The target is an SRPBCC domain-containing protein from the Terrabacteria group: MKDWREFRLRVFVDRSQEAVFSAWVRSGELERWFLTKAEYYDKEGKPLDPAESAVRGCTYRWEWVEGTIEKGSILTSDGFGSLAFSFGDGCTVALTLARLDGRTAIELLQSHVMTDVDRRERFYVDCLQGWTFYLANLKSVLEGGLDLREKEPVGAHLVNV

The starting design is a 63-residue minibinder: KKKFSFFYSFFNLRFLRKLAENFGDESERKELVKKYDDIEENTDDPYEAAEKFSEEIQKVINR

The two are predicted to dock like this:
């Protein structure tokens, strides 16, 4: 039976665990592979510097090129290998990093609290596709390869830049 | 016309070409395109199709 409430993805990156973890918690890093505009705020609501690492209780504002904006919170972080943040309407994304075979393995688990039955299939599909794409781009960019994002928008549904 | 139009906002031919340049070669790109066509033709459930596409991408990037 398919579980609408969660999915898992895994990617291996030939870079240090510190570099991979930093790519998620520093807004300057997020803009390299994931977002057009990334901001983290401390618990008082003040913006972090782009090179400063977000911690538990920080909030975020994430903006993609097509104008989609997500806001949420860093729910947990150990500073080196474990990170969870709120995402979308009632989801949690949890990342676990580990060293495997000389590479950093990233496991992404997205979990949903029960969402609107009429929209949950599309939301699951959109998130699975989106994370699959952006995890591939994270690997590519960190390993010195191409940025897989489309640099120039070509339509209203362009979501991979 | 493609059966799963929302897949083509992320997984278009330009993306597959870049993926092959980074992680494979032209033979692997052609194989990936063929697998996408097979999935689209033989899978009616978009949920199942999305997982199959994701699995194929993961195979390419995780080898």
């Amino acid at each position: 039976m398919k579980d609408w409430r969660e999915f898992r993805l895994r990617v291996f990156v030939d870079r240090s665990q510190e570099a991979v973890f930093s790519a998620w918690v520093r807004s300057g890093e997020l803009e390299r592979w994931f977002l057009t505009k990334a901001e983290y705020y401390d618990k008082e609501g003040k913006p972090l510097d782009p090179a400063e690492s977000a911690v538990r209780g920080c909030t975020y504002r994430w903006e993609w090129v097509e104008g989609t904006i997500e806001k949420g919170s860093i729910l947990t972080s150990d500073g080196f290998g474990s990170l969870a943040f709120s995402f979308g309407d009632g989801c949690t994304v949890a990342l676990t990093l580990a060293r495997l075979d000389g590479r950093t393995a990233i496991e992404l688990l997205q979990s949903h609290v029960m969402t609107d039955v009429d929209r949950r299939e599309r939301f699951y599909v959109d998130c699975l596709q989106g994370w699959t794409f952006y995890l591939a781009n994270l690997k590519s960019v960190l390993e010195g390869g191409l940025d897989l994002r489309e640099k120039e928008p070509v339509g209203a549904h362009l979501v991979n830049v | 016309k493609k059966k799963f139009s929302f897949f083509y906002s992320f997984f278009n031919l330009r993306f597959l070409r870049k993926l092959a340049e980074n992680f494979g070669d032209e033979s692997e790109r052609k194989e990936l395109v063929k697998k996408y066509d097979d999935i689209e033709e033989n899978t009616d459930d978009p949920y199942e199709a999305a997982e199959k596409f994701s699995e194929e991408i993961q195979k390419v990037i995780n080898r």

The site centres on the target's helical stretch from Glu121 to Ser140, bordered by strand residues 9 to 12 and several loops. All structures and outcomes here are computed rather than measured, so each verdict on binding is a prediction from a modelled interface.

Each trial edits the reference, the best design so far. Residues belong to the binder unless marked as the target's.

Trial 1. Glu21 has no steady contact, while Ser54 touches target Leu128 and hydrogen-bonds to target Thr132. What happens to binding with Glu21Arg and Ser54Asn?

Prediction: It likely goes down. Asn54 keeps those contacts and Arg21 grazes target Leu146, but the binder shifts and loses packing elsewhere. Asparagine may be too bulky here, though neither edit is isolated.

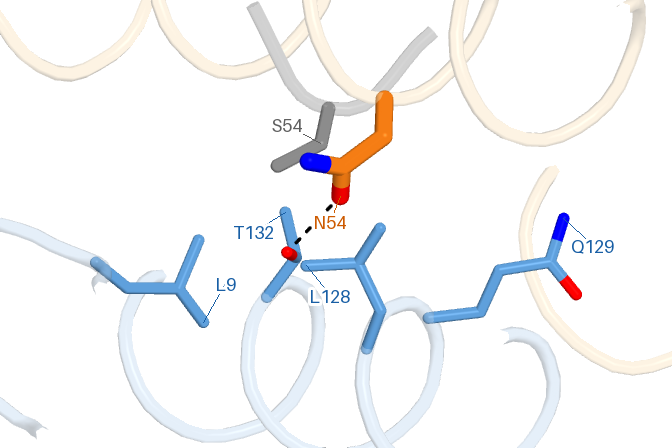
Ser54Asn, old side chain gray and new orange, with target Leu128 and Thr132 in blue. Each close-up shows one of several predicted models, with close polar atoms joined by dashes; only those that persist from model to model count as bonds in the text.

Trial 2. Tyr47 grazes target Lys2 and Val125; Ile61 rests against target Val11 and Ala136. Would Tyr47Trp with Ile61Glu tighten or loosen the grip?

Prediction: Loosen it greatly. No reliable pose emerges. A charge in Ile61's nonpolar niche is a plausible cause.

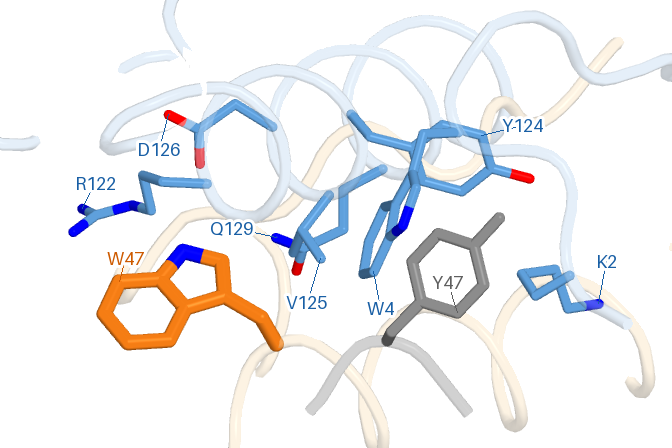
Tyr47Trp, overlaid on the earlier pose, with target Lys2, Trp4 and Val125.

Trial 3. Glu21 lacks a steady partner. Is Glu21Gln favourable for binding?

Prediction: About neutral, so the reference stays. Gln21 meets target Leu146, but packing gains and losses across the interface may cancel.

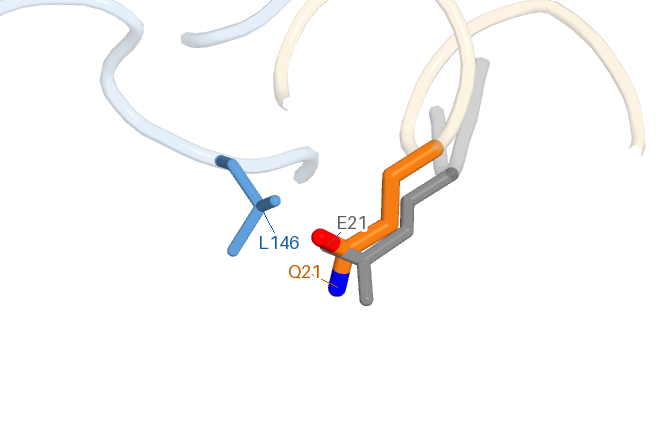
Glu21Gln with target Leu146.

Trial 4. Phe6 has no steady contact, and Ile57 leans on target Thr132. Would Phe6Met with Ile57Lys help or hurt the interaction?

Prediction: Hurt it badly. The binder cannot be placed with confidence, perhaps because lysine brings a charge where nonpolar packing is needed.

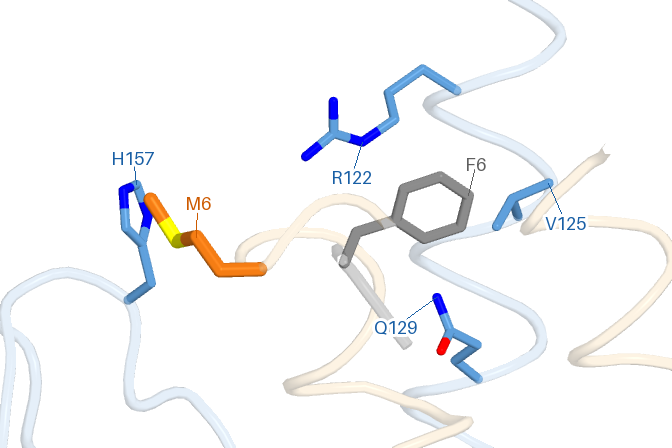
Phe6Met, overlaid on the earlier pose, with target Arg122, Val125 and Gln129.

Trial 5. Leu19 brushes target Leu148, and Phe23 lies against target Lys139. Do Leu19Lys and Phe23Gln leave binding better or worse?

Prediction: Far worse. There is no dependable pose to inspect, but replacing two hydrophobic side chains with polar ones probably spoils this binding face.

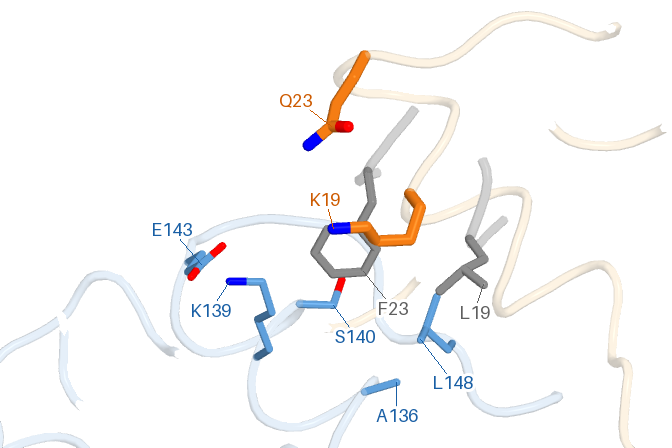
Leu19Lys and Phe23Gln, overlaid on the earlier pose, with target Ala136, Lys139 and Leu148.

Trial 6. Phe7 makes no lasting contact. What happens to binding in the Phe7Ser variant?

Prediction: It likely stays put, and so does the reference. The pose shifts and Ser7 only skims target Gln129, suggesting that this position contributes little.

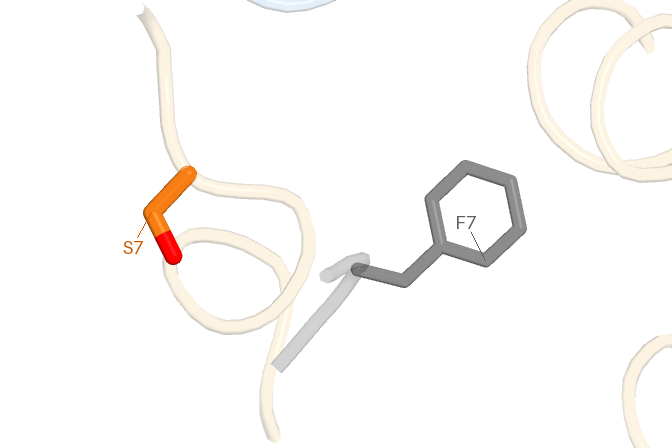
Phe7Ser, with the old binder overlaid on the new pose and no target residue nearby.

Trial 7. Ala50 just reaches target Val125. Would Ala50Ile tighten or loosen the grip?

Prediction: Tighten it, making this the reference. Ile50 nestles against target Val125 and Gln129, probably filling space that alanine leaves empty. The binder also shifts, bringing Phe6 against target Phe34 and Trp131.

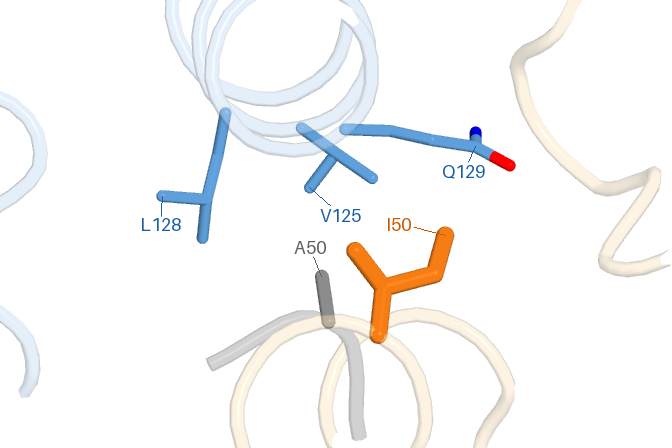
Ala50Ile with target Val125, Leu128 and Gln129.

Trial 8. Tyr47 now touches target Trp4, Glu121 and Val125; Asn62 hydrogen-bonds to the backbone of target Arg10 and Phe12. Is Tyr47Phe with Asn62Glu favourable?

Prediction: No, unfavourable. Phe47 keeps only target Val125, and Glu62 rests on target Arg10 without either bond. Both edits remove hydrogen-bond donors, which may explain the decline.

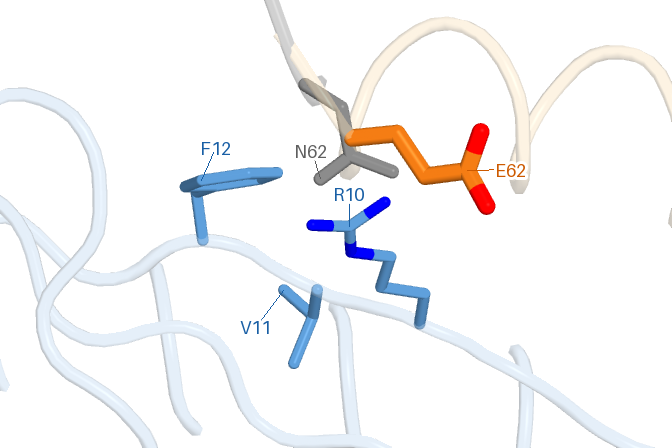
Asn62Glu with target Arg10, Val11 and Phe12.

Trial 9. Lys3 has no steady partner, Ser9 grazes target Asp126, and Ile50 sits against target Val125 and Gln129. Would Lys3Arg, Ser9Phe and Ile50Ser help or hurt?

Prediction: Hurt. Ser50 loses target Val125, Arg3 nears the similarly charged target Arg122, and Phe9 finds no partner. Lost packing and repulsion could both contribute.

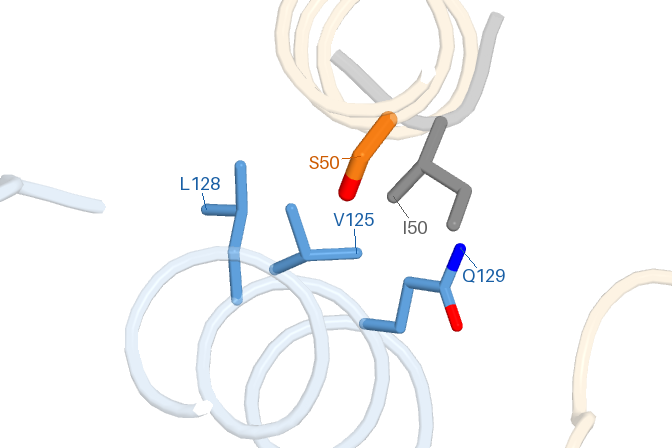
Ile50Ser with target Val125, Leu128 and Gln129.

Trial 10. Lys1, at the chain's tip, has no stable contact. Does Lys1Glu leave binding better or worse?

Prediction: Neither; binding looks about equal, and the reference stands. Glu1 is also unengaged, so its charge probably matters little.

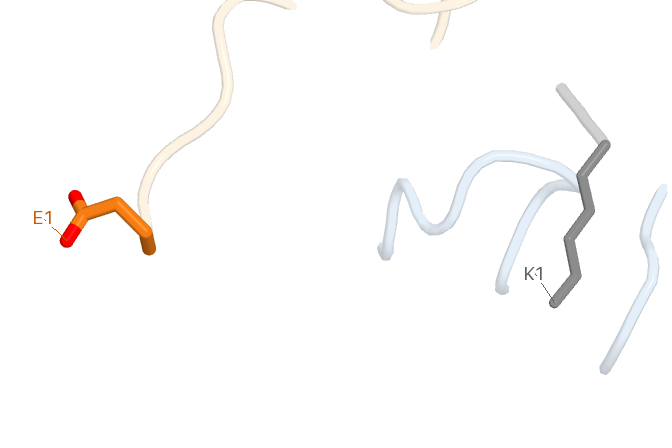
Lys1Glu, with the old binder overlaid on the new pose and no target residue nearby.

Trial 11. Ser5 grazes target Thr68, Phe15 skims target Gln129 and Phe133, and Ser54 fits against target Leu128 and Thr132. What happens to binding with Ser5Thr, Phe15Leu and Ser54Asp?

Prediction: It likely falls sharply. Thr5 brushes target Asp126 and Leu15 meets target Phe133. Asp54 keeps the hydrogen bond to target Thr132 but loses its packing there. Partly burying a carboxylate may be costly, though the edits cannot be separated.

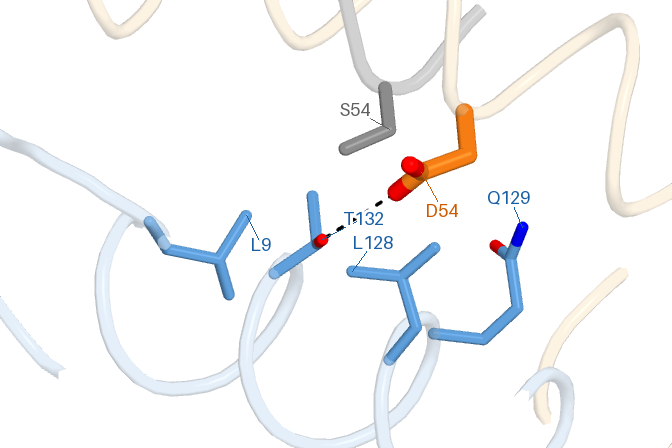
Ser54Asp with target Leu9, Leu128 and Thr132.

Trial 12. Leu19 now lies against target Phe133 and Ala136. Would Leu19Glu tighten or loosen the grip?

Prediction: Loosen it greatly. Glu19 retains only target Phe133, and the pose shifts. This nonpolar patch probably cannot repay the cost of stripping water from a charge.

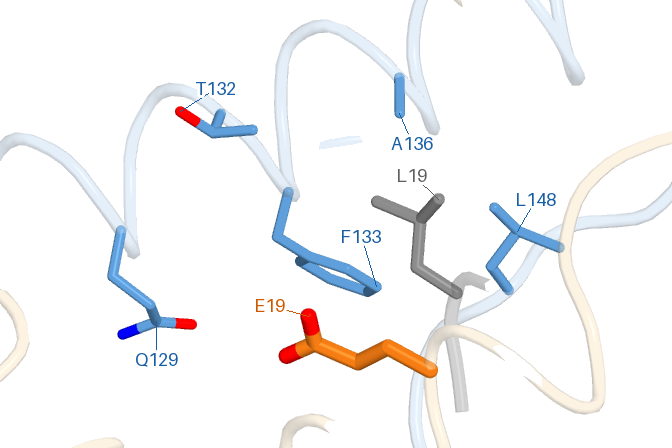
Leu19Glu with target Thr132, Phe133 and Ala136.

Trial 13. Lys3 is unengaged, while Ile50 contacts target Val125 and Gln129. Is Lys3Ala with Ile50Glu favourable?

Prediction: No, unfavourable. Yet Glu50 keeps both partners and hydrogen-bonds to target Gln129, while Ala3 reaches target Trp64, Glu70 and Phe87. Placing a charge against valine may outweigh these gains.

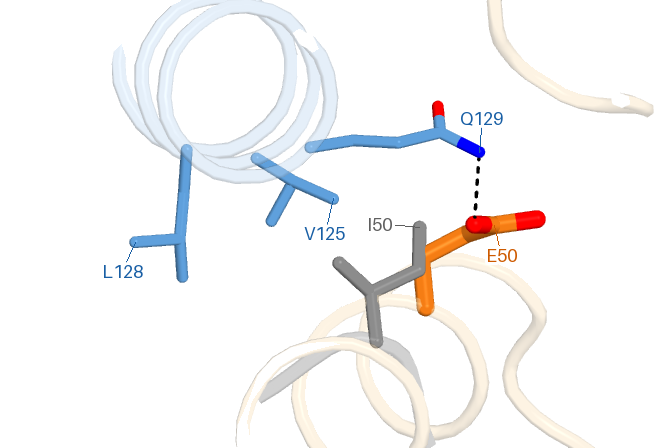
Ile50Glu with target Val125, Leu128 and Gln129.

Trial 14. Leu19 touches target Phe133 and Ala136, and Ile50 touches target Val125 and Gln129. Do Leu19Ile and Ile50Leu leave binding better or worse?

Prediction: Far worse. Leu50 keeps both partners, but Ile19 loses target Ala136, and contacts from Leu16 and Glu51 disappear. These side chains are isomers, so shape seems to matter at one or both positions.

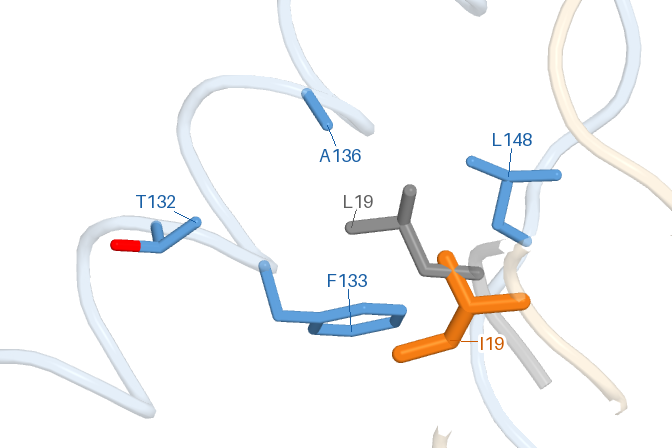
Leu19Ile with target Thr132, Phe133 and Ala136.

Trial 15. Asn22 rests on target Lys151. Would Asn22Tyr help or hurt?

Prediction: Hurt. Tyr22 trades that contact for glancing ones with target Ser140, Gly145, Leu146 and Leu148. The ring may be too large for asparagine's place.

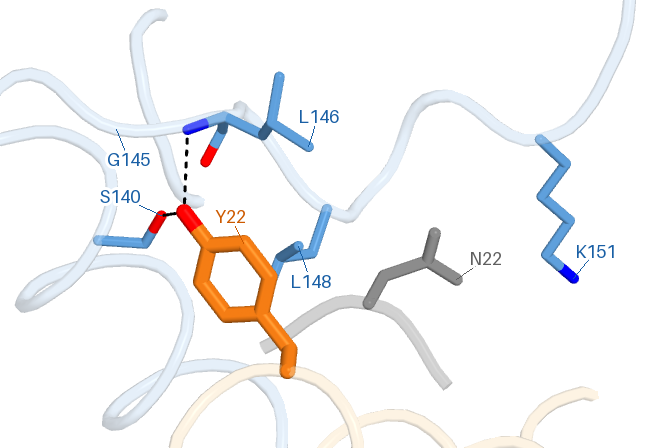
Asn22Tyr with target Ser140, Leu146, Leu148 and Lys151.

Trial 16. Phe6 sits among target aromatics Phe34, Trp64, Phe87 and Trp131; Phe23 touches target Ala136, Lys139, Ser140 and Leu148. What happens to binding with Phe6Glu and Phe23Tyr?

Prediction: It likely goes up, and both edits enter the reference. Glu6 has no steady contact and Tyr23 keeps only target Ala136, while Phe15 gains target Tyr134 as the binder shifts. These contacts do not explain the improvement.

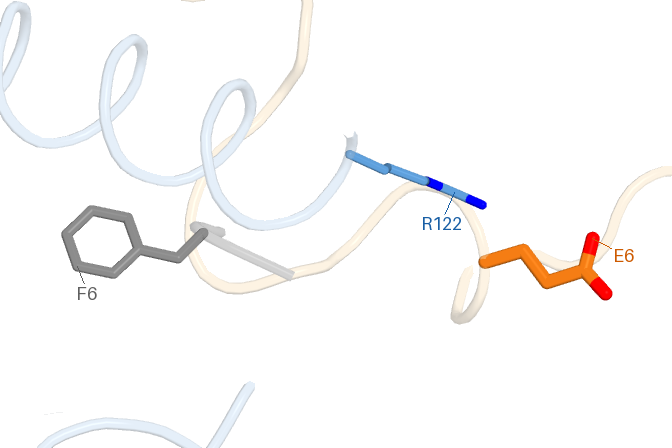
Phe6Glu with target Arg122, the old binder overlaid on the new pose.

Trial 17. Glu6 is unengaged, and Asn22 still rests on target Lys151. Would Glu6Asp with Asn22Gln tighten or loosen the grip?

Prediction: Loosen it. Asp6 grazes target Val159, while Gln22 moves to target Gly145 and hydrogen-bonds to the backbone of target Leu146. Phe15 and Leu16 lose packing. As with tyrosine, a larger residue at 22 may fit poorly.

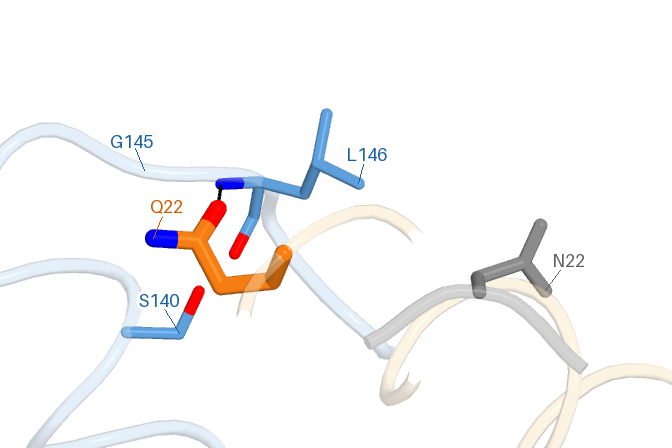
Asn22Gln with target Ser140, Gly145 and Leu146, the old binder overlaid on the new pose.

Trial 18. Lys18 touches target Phe133 and Pro153 and hydrogen-bonds to the backbone of target Arg149 and Lys151. The binder's Asp38 and Pro46 have no steady contacts. Are Lys18Tyr, Asp38Glu and Pro46Glu favourable together?

Prediction: Yes, favourable, and all are kept. Tyr18 lies against target Phe133 and hydrogen-bonds to the backbone of target Leu148. In the shifted pose, Ser9 bonds to target Glu66 and Phe10 meets target Gly130 and Tyr134. Aromatic packing may help, although Glu38 and Glu46, still without contacts, could act through the binder's fold.

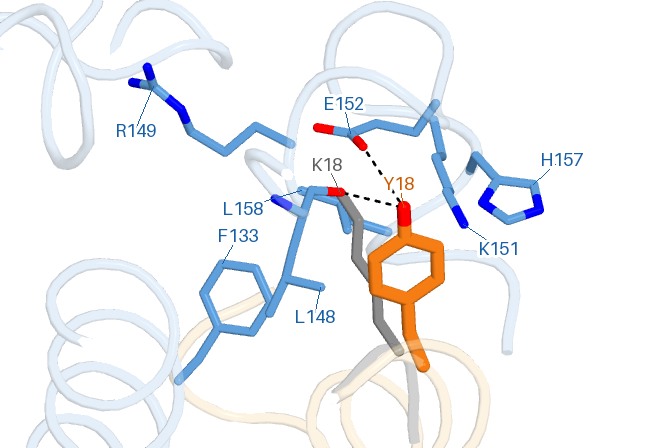
Lys18Tyr with target Phe133, Leu148, Arg149 and Lys151.

The best design carries Phe6Glu, Lys18Tyr, Phe23Tyr, Asp38Glu, Pro46Glu and Ala50Ile. It has a confidently modelled interface and is predicted to bind far better than the start: KKKFSEFYSFFNLRFLRYLAENYGDESERKELVKKYDEIEENTDDEYEAIEKFSEEIQKVINR

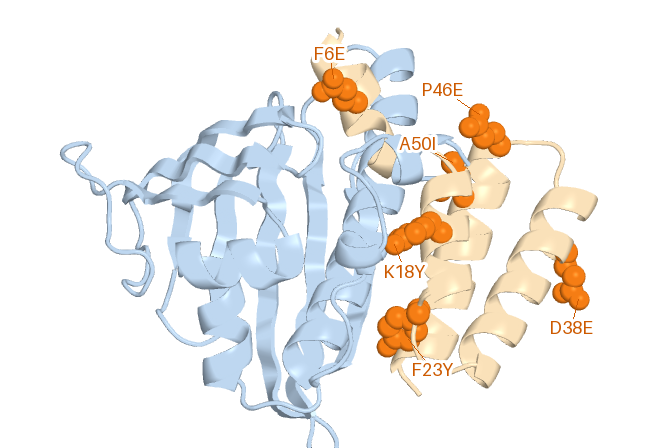
The final complex, target pale blue and binder pale orange, with side chains changed from the start as orange spheres.

The predictions favour well-fitted hydrophobic side chains along the target's helix. The clearest cases are Ile50 against target Val125 and Gln129, and Leu19 against target Phe133 and Ala136. The binder's Leu16, Ile57 and Ile61 extend this surface, with Phe15 and Tyr18 on target Phe133 and Tyr47 on target Trp4.

They also favour compact, neutral polar residues: Ser54 at target Thr132, Asn22 at target Lys151, and Asn62 along the target's strand backbone. Glu51 adds a modelled salt bridge to target Lys2.

The changes to avoid are charge at 19 and bulk at 22. Combined edits also argue, less directly, against charge at 50, 54, 57, 61 or 62, and against treating leucine and isoleucine as interchangeable at 19 and 50.